# Nanobody mutations against a Bacillota flavodoxin-like domain

The target, a flavodoxin-like domain-containing protein from a Bacillota bacterium: MRVLIMHSSEGKTTDLAQALQRSFEKEGSRTDLVSASASGSTPVSSAPYDLVCLVSSFSGLFKPKVPVEIDSILKRCTRLEGKKGAAFVPAKMGSTKALKVLMGLMEKQGVIVDYFSTLGSEADTQTAAKRLARSAR

The starting nanobody (VHH): QVKLEESGGGLVQAGGSLRLSCAASGRTFSDYRMGWFRQTPGKERELVAAISAVTDYAHYADSVKGRFTISRDNAKSTVYLQMNSLKPEDTAVYYCAAQEMGSDYDYWGPGTQVTVSS

Backbone model:
């Protein structure tokens, strides 16, 4: 399975995205990791990938927002219509609503979000990677 | 912790229509991604349609696109499958399923039989 992992630039979120990458690779997947803040407006193609993952930070409690860079990378990512996806946010207060915000942005681009979860630790990334690798078979 | 129960199955002639309902009980129905699956004897269950917890965005199997419509009513904790232009190959047991955060589809109804006669 080939997995694209796109993530917001906040430090803890970057660490979680890197842990998720390692967890997928332990399950035998090939991965590419792309920071949403990585230079410019260069298009990212989802076409080579079986799965697109978003790992995003958020701010706010009642109406959480994801960073503008996440909306931006989703809009410049090509071939997302009908692509299988997974959504992740850090585990903290407000995570459930923030996760729904992220899922909505992905679905607006036509992504089919088959898995969605909070990530509190590397163990959570291992659980997600195992389930997603099993679903791909 | 959601319990699901399907209704609306039955016998119908080819070209006809049926509407399946899935009543959910338990907390936080609006947080679940909901799906309809079907299974014929000797085959694995297949996803027919799924609907987002967030945007009502729907996904359909290619074999049912344009004929089936999934919808949900969070106030009634109910998900629907409108099946139009039914074909004999749509004959199956139809299952409602729910997926919560961090999981696969782990909650299933007992199923309802749909039989399409030619």
């Amino acid at each position: 399975m080939r997995v694209l992992i796109m993530h917001s630039s906040e430090g803890k979120t970057t660490d979680l995205a890197q842990a998720l990458q390692r967890s997928f690779e332990k399950e035998g997947s090939r991965t590419d990791l792309v920071s949403a803040s990585a230079s410019g407006s260069t298009p990212v193609s989802s076409a080579p990938y079986d799965l697109v993952c978003l790992v995003s930070s958020f701010s706010g409690l009642f109406k959480p927002k994801v960073p503008v860079e996440i909306d931006s990378i989703l809009k410049r990512c090509t071939r997302l219509e009908g692509k299988k996806g997974a959504a992740f946010v850090p585990a903290k207060m407000g995570s459930t609503k923030a996760l729904k915000v992220l899922m909505g942005l992905m679905e607006k681009q036509g992504v089919i979000v088959d898995y969605f979860s909070t990530l509190g630790s590397e163990a959570d990334t291992q659980t997600a990677a195992k389930r997603l690798a099993r679903s791909a078979r | 912790q959601v319990k699901l129960e399907e209704s609306g199955g039955g016998l119908v002639q080819a070209g006809g229509s049926l509407r399946l309902s899935c009543a959910a009980s338990g907390r936080t129905f609006s947080d679940y991604r909901m799906g309809w699956f079907r299974q014929t004897p000797g085959k694995e269950r297949e996803l027919v349609a799924a609907i987002s917890a967030v945007t009502d965005y729907a996904h359909y199997a290619d074999s049912v696109k344009g004929r089936f419509t999934i919808s949900r009513d969070n106030a009634k904790s109910t998900v629907y499958l409108q099946m139009n232009s039914l074909k004999p190959e749509d004959t199956a047991v139809y299952y409602c399923a729910a997926q919560e955060m961090g999981s696969d589809y782990d909650y299933w109804g007992p199923g309802t039989q749909v039989t399409v006669s030619s």

The site combined a helical surface of the target, including Lys100, Met103 and Glu107, with a loop (Ile112 to Asp114) and the following strand (Tyr115 to Thr118). Target Arg131 lay on another helix.

All structures and outcomes here were computed, with no experimental support. Numbering is sequential along each chain and follows no antibody scheme. Mutations were always in the binder, and each variant was compared with the template, the best design up to that point.

## Val54Ile

Where Val54Ile was made, the binder's predicted affinity slipped. In CDR2, Val54 had rested against Lys100 and Met103 on the target helix. Isoleucine adds only a methylene group, yet the variant could not be placed reliably on the target, suggesting little spare room there.

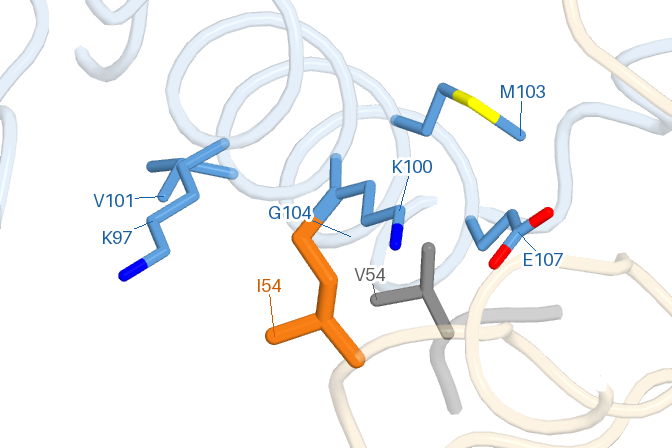
Val54Ile near target Lys100, Met103 and Gly104, with the old side chain gray, the new one orange and target residues blue. Only one of the repeated predictions is pictured each time, with dashes for its possible hydrogen bonds; only those that persist from model to model count as bonds in the text.

## Val54Leu/Tyr57Phe/Gly102Ile

Taken together, Val54Leu/Tyr57Phe/Gly102Ile appeared to disfavor binding in the prediction, and no dependable binding mode emerged. The mutations enlarged Val54, removed the hydroxyl from Tyr57 in CDR2, and put a branched side chain on Gly102 in CDR3, whose backbone had hydrogen-bonded to target Tyr115 and Phe116. Crowding at 54 or 102 was plausible, but neither was isolated.

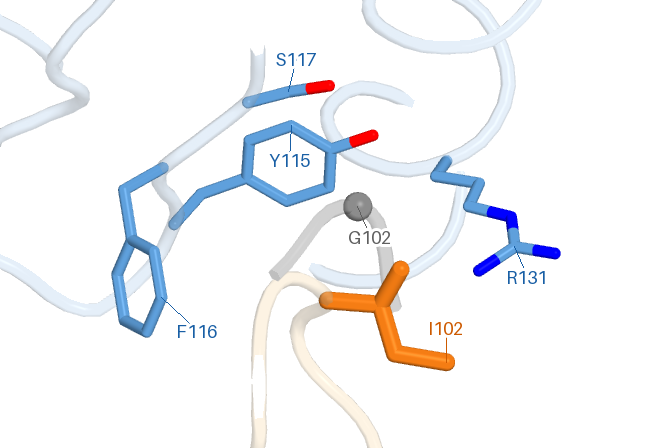
Gly102Ile beside target Tyr115, Phe116, Ser117 and Arg131.

## Tyr57Ile

As a variant of the template, Tyr57Ile was a stronger predicted binder and was carried forward. The tyrosine had lain against target Glu107 and Gly110, whereas isoleucine touched only Glu107. The contacts did not explain the gain, although a smaller side chain may have fitted more easily at the end of the helix.

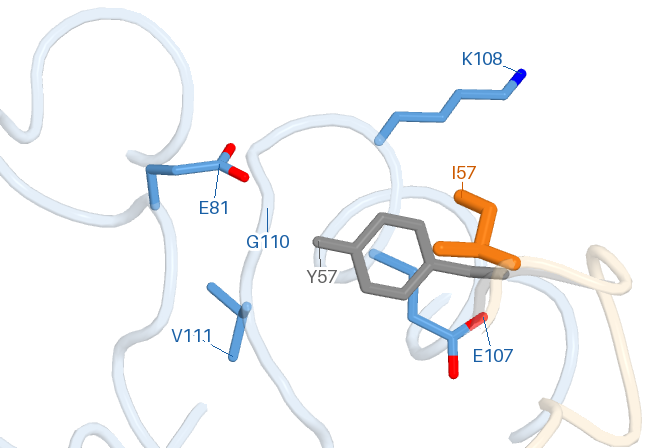
Tyr57Ile near target Glu107, Lys108 and Gly110.

## Asp31Glu

With Asp31Glu, predicted binding to the target was diminished. Asp31, in CDR1, had formed a salt bridge with target Lys100. Glutamate kept the charge but lost that pairing and only grazed target Phe116. Its extra length probably carried the carboxylate out of position.

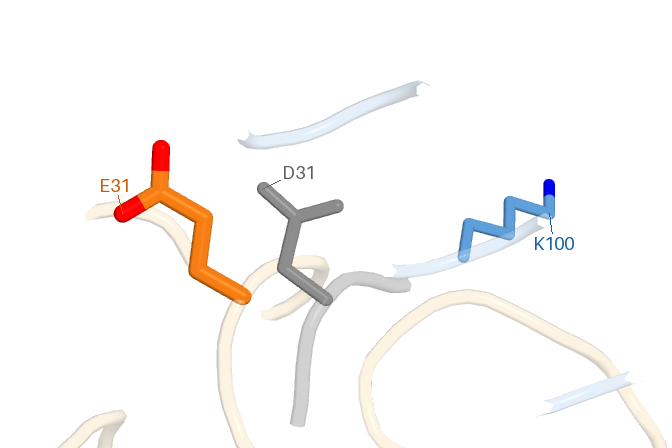
Asp31Glu beside target Lys100.

## Tyr32Phe/Ala53Leu/Ser103Arg

Carrying Tyr32Phe/Ala53Leu/Ser103Arg, the binder was predicted to bind better, and it became the template. In CDR2, Ala53 had made no consistent contact, but leucine reached target Met103 and Phe116, nonpolar partners well suited to it. Position 32 in CDR1 had no lasting contact with either ring. In CDR3, Ser103 had brushed target Tyr115 and Arg131, and arginine now brought a like charge near Arg131.

The added hydrophobic packing was the likeliest source of the gain, though none of these mutations was tested alone.

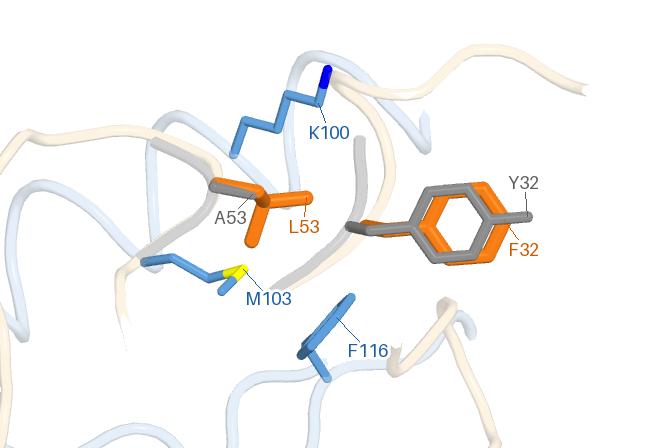
Ala53Leu and Tyr32Phe with target Lys100, Met103 and Phe116.

## Ser30Asp/Val54Ile/Gln99Ala

The complex bearing Ser30Asp/Val54Ile/Gln99Ala was predicted to be far looser than the template's, and its arrangement was uncertain. Ser30, in CDR1, had only skimmed target Lys100. Gln99, in CDR3, had hydrogen-bonded to the backbone of target Asp114 and leaned on Phe116, and alanine lacks the amide for that bond. Val54Ile had already hurt alone, so the other mutations' shares remained unknown.

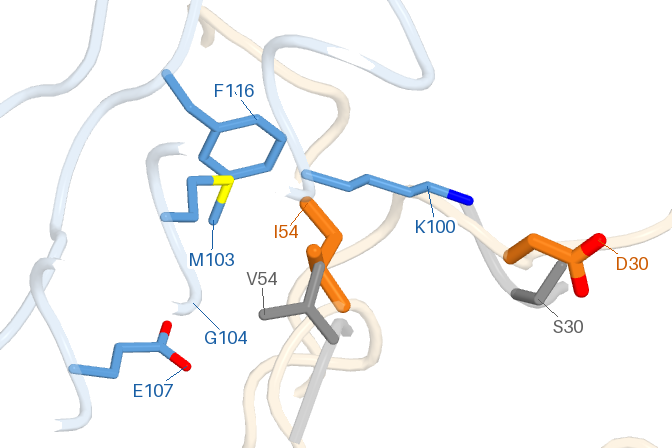
Val54Ile and Ser30Asp, laid onto the earlier design's pose, with target Lys100, Met103 and Glu107.

## Arg33Pro/Leu53Gly/Arg103Gln

Where Arg33Pro/Leu53Gly/Arg103Gln was introduced, predicted affinity fell steeply and no credible complex was obtained. Arg33, in CDR1, had formed a salt bridge with target Asp114, hydrogen-bonded to the Val113 backbone and packed against Phe116. Proline could supply neither polar interaction, and glycine removed the nonpolar side chain at 53. These losses probably outweighed any relief from neutralizing binder position 103.

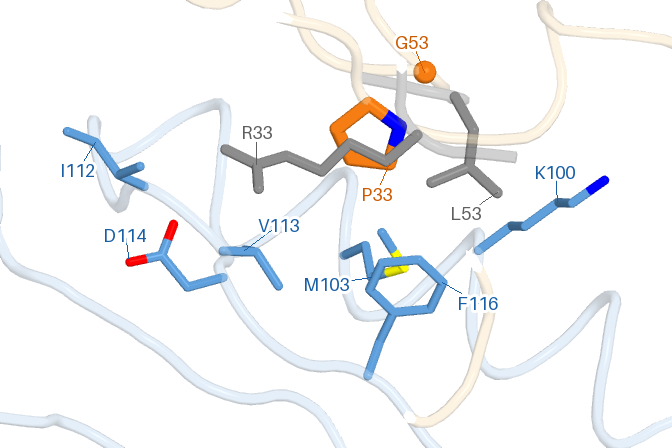
Arg33Pro and Leu53Gly with target Met103, Val113, Asp114 and Phe116.

## Val54Ile

Taken on its own in the current template, Val54Ile appeared to disfavor predicted binding strongly. Valine's fit against target Lys100 and Met103 again gave way to an unresolved complex. The neighboring Leu53 and Ile57 had evidently not made the position tolerant of a larger residue.

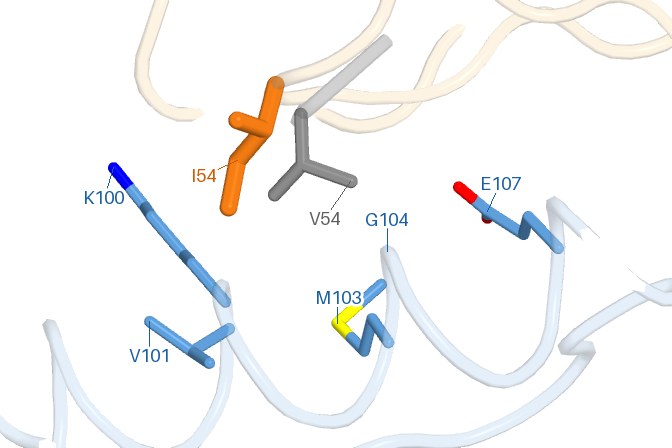
Val54Ile against target Lys100, Met103, Gly104 and Glu107.

## Ile57Tyr/Gln99Ala/Arg103Ser

As a variant of the template, Ile57Tyr/Gln99Ala/Arg103Ser was a much weaker predicted binder. The restored Tyr57 touched target Glu107 and Lys108, and the restored Ser103 again brushed target Tyr115 and Arg131. Ala99 lost the hydrogen bond to target Asp114 and hardly reached Phe116. Binder Arg33 also left Phe116, while Leu53 gained contact with target Lys100.

Weaker anchoring around Phe116 was a plausible cause, but undoing the favorable Tyr57Ile may also have contributed.

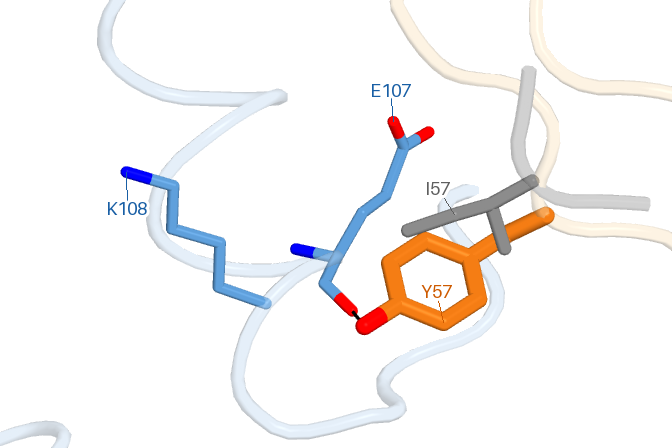
Ile57Tyr beside target Glu107 and Lys108.

## Leu53Gly/Gln99Ala/Arg103Phe

With Leu53Gly/Gln99Ala/Arg103Phe, predicted binding was greatly diminished, leaving no trustworthy placement. Binder Leu53 and Gln99 had both packed against target Phe116, so trimming them together probably left that ring poorly covered. Phenylalanine removed the like charge near target Arg131, but its own effect could not be separated.

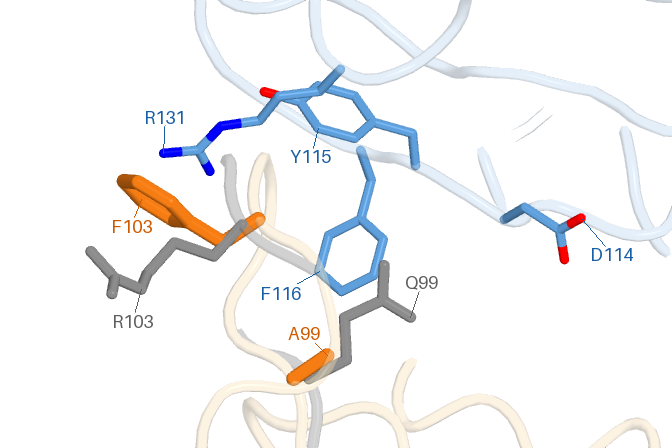
Arg103Phe and Gln99Ala, laid onto the earlier design's pose, with target Asp114, Tyr115, Phe116 and Arg131.

## Glu100Arg

Carrying Glu100Arg, the binder was predicted to bind about as well as the template, which was retained. This CDR3 position made only glancing contact with target Phe116 before and after. Its tolerance of a charge reversal suggested that the side chain contributed little to the interface.

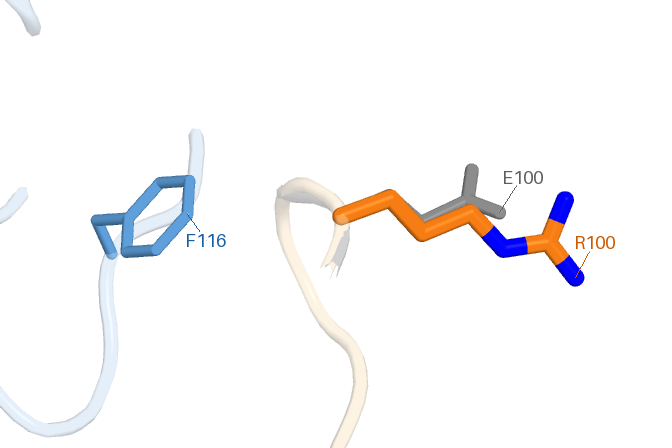
Glu100Arg near target Phe116.

## Ser52Phe/Gln99Ile/Glu100Trp

The complex bearing Ser52Phe/Gln99Ile/Glu100Trp was expected to be much looser than the template's. In CDR2, Phe52 traded serine's hydrogen bond to target Glu107 for packing against Glu107, Gly110 and Ile112. Ile99 touched target Asp114 but lost glutamine's hydrogen bond and Phe116 contact, while Trp100 stayed marginal.

Elsewhere, the backbones of binder Leu53 and Val54 gained hydrogen bonds to target Glu107, and Val54 reached Gly104. However, binder Arg33, Ile57 and Met101 lost their packing on target Phe116, Glu107 and Ser117, respectively. The losses along the strand may have outweighed the gains on the helix.

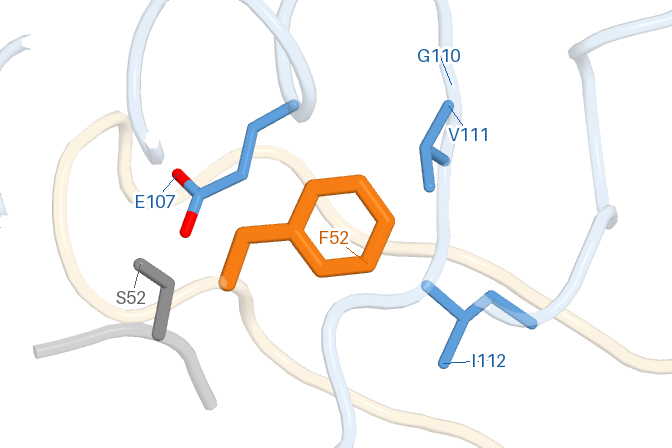
Ser52Phe with target Glu107, Gly110, Val111 and Ile112.

## Gly102Leu

Where Gly102Leu was made, predicted affinity dropped sharply, and the binder found no well-defined position. The glycine backbone had hydrogen-bonded to target Tyr115 and paired with the Phe116 backbone. Such close approach probably required either the absence of a side chain or a conformation that glycine adopts readily, consistent with the earlier Gly102Ile combination.

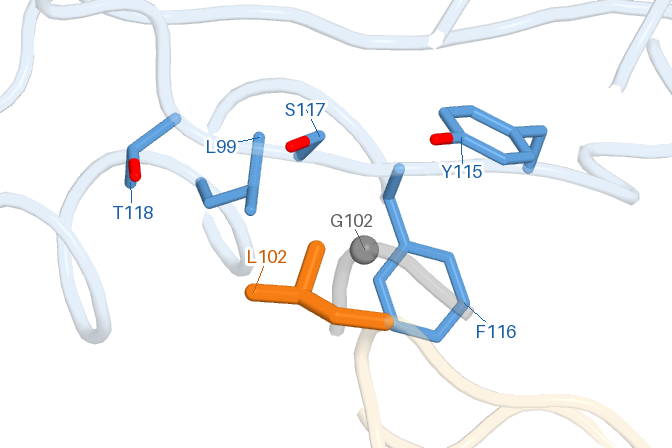
Gly102Leu against target Leu99, Tyr115, Phe116 and Ser117.

## Val54Phe/Thr55Ile/Gly102Leu

Taken together, Val54Phe/Thr55Ile/Gly102Leu appeared to disfavor predicted binding heavily, with no reliable docking. Phenylalanine added bulk against the target helix, and isoleucine removed the hydroxyl of Thr55, a CDR2 residue that had hydrogen-bonded to target Glu107. Gly102Leu alone could account for the loss, so little could be concluded about the other two.

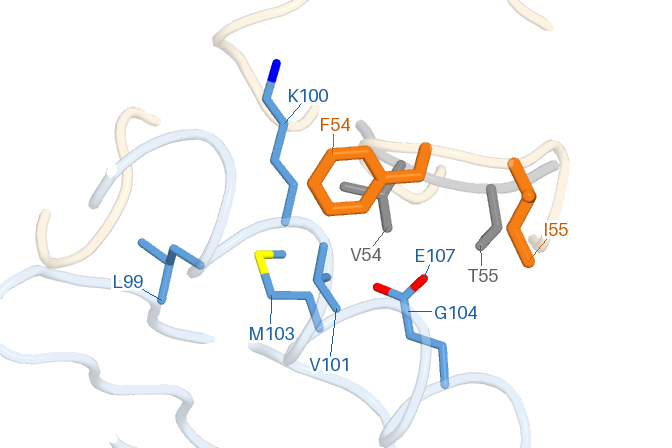
Val54Phe and Thr55Ile, laid onto the earlier design's pose, with target Lys100, Met103, Gly104 and Glu107.

## Ser52Gly

As a variant of the template, Ser52Gly was a stronger predicted binder and was adopted. Glycine gave up the serine's hydrogen bond to target Glu107, and binder Ile57 also lost contact with that residue. In exchange, the backbones of binder Leu53 and Val54 hydrogen-bonded to Glu107, and Val54 settled against target Gly104.

Removing the hydroxyl may have let the glutamate engage the CDR2 backbone directly. The Phe52 combination had gained the same bonds and fared badly, but here the strand contacts it lost were preserved.

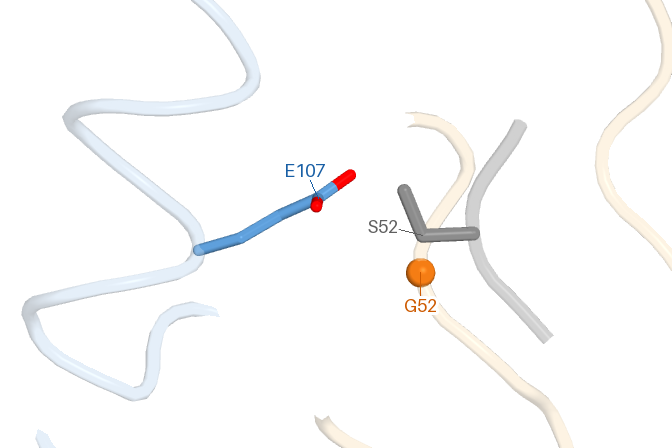
Ser52Gly beside target Glu107.

## The final design and what the target wants

The best design carried Tyr32Phe/Ser52Gly/Ala53Leu/Tyr57Ile/Ser103Arg. It was predicted to bind far better than the starting nanobody, with moderate confidence in the modelled interface.

Its sequence: QVKLEESGGGLVQAGGSLRLSCAASGRTFSDFRMGWFRQTPGKERELVAAIGLVTDIAHYADSVKGRFTISRDNAKSTVYLQMNSLKPEDTAVYYCAAQEMGRDYDYWGPGTQVTVSS

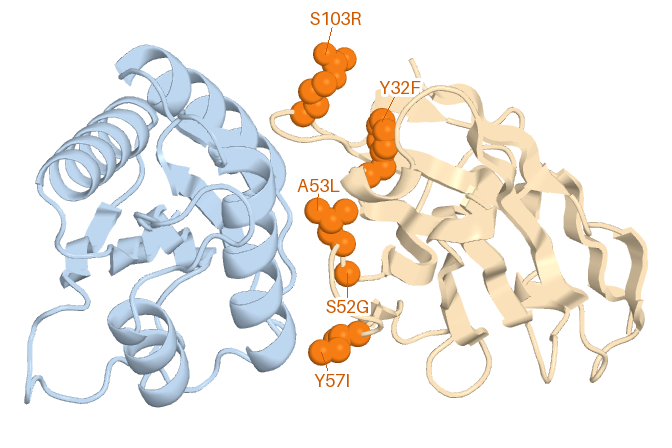
The whole final complex, with the target pale blue, the binder pale orange and side chains that differ from the start as orange spheres.

Along the target's loop and strand, the predictions favored surrounding Phe116 with binder Arg33, Leu53, Gln99 and Met101. Arg33 supplied a positive charge for target Asp114, Gln99 an amide for its backbone, and Gly102 a close backbone pairing with the strand. Binder His59 covered target Ile112. Arg33, Leu53 and Gln99 were changed only in combinations, and Met101 and His59 never, so their individual importance remained an inference.

Against the helix, the predictions favored a short acid at binder position 31 for target Lys100 and a compact valine at 54. Target Glu107 was best served by hydrogen bonds from the CDR2 backbone and Thr55, with glycine at 52 and isoleucine preferred over tyrosine at 57. Binder position 100 tolerated either charge, and no benefit of Phe32 or Arg103 was established.

The predictions argued against lengthening Asp31, enlarging Val54, adding a bulky side chain at Gly102, or giving up the polar anchors at Arg33 and Gln99.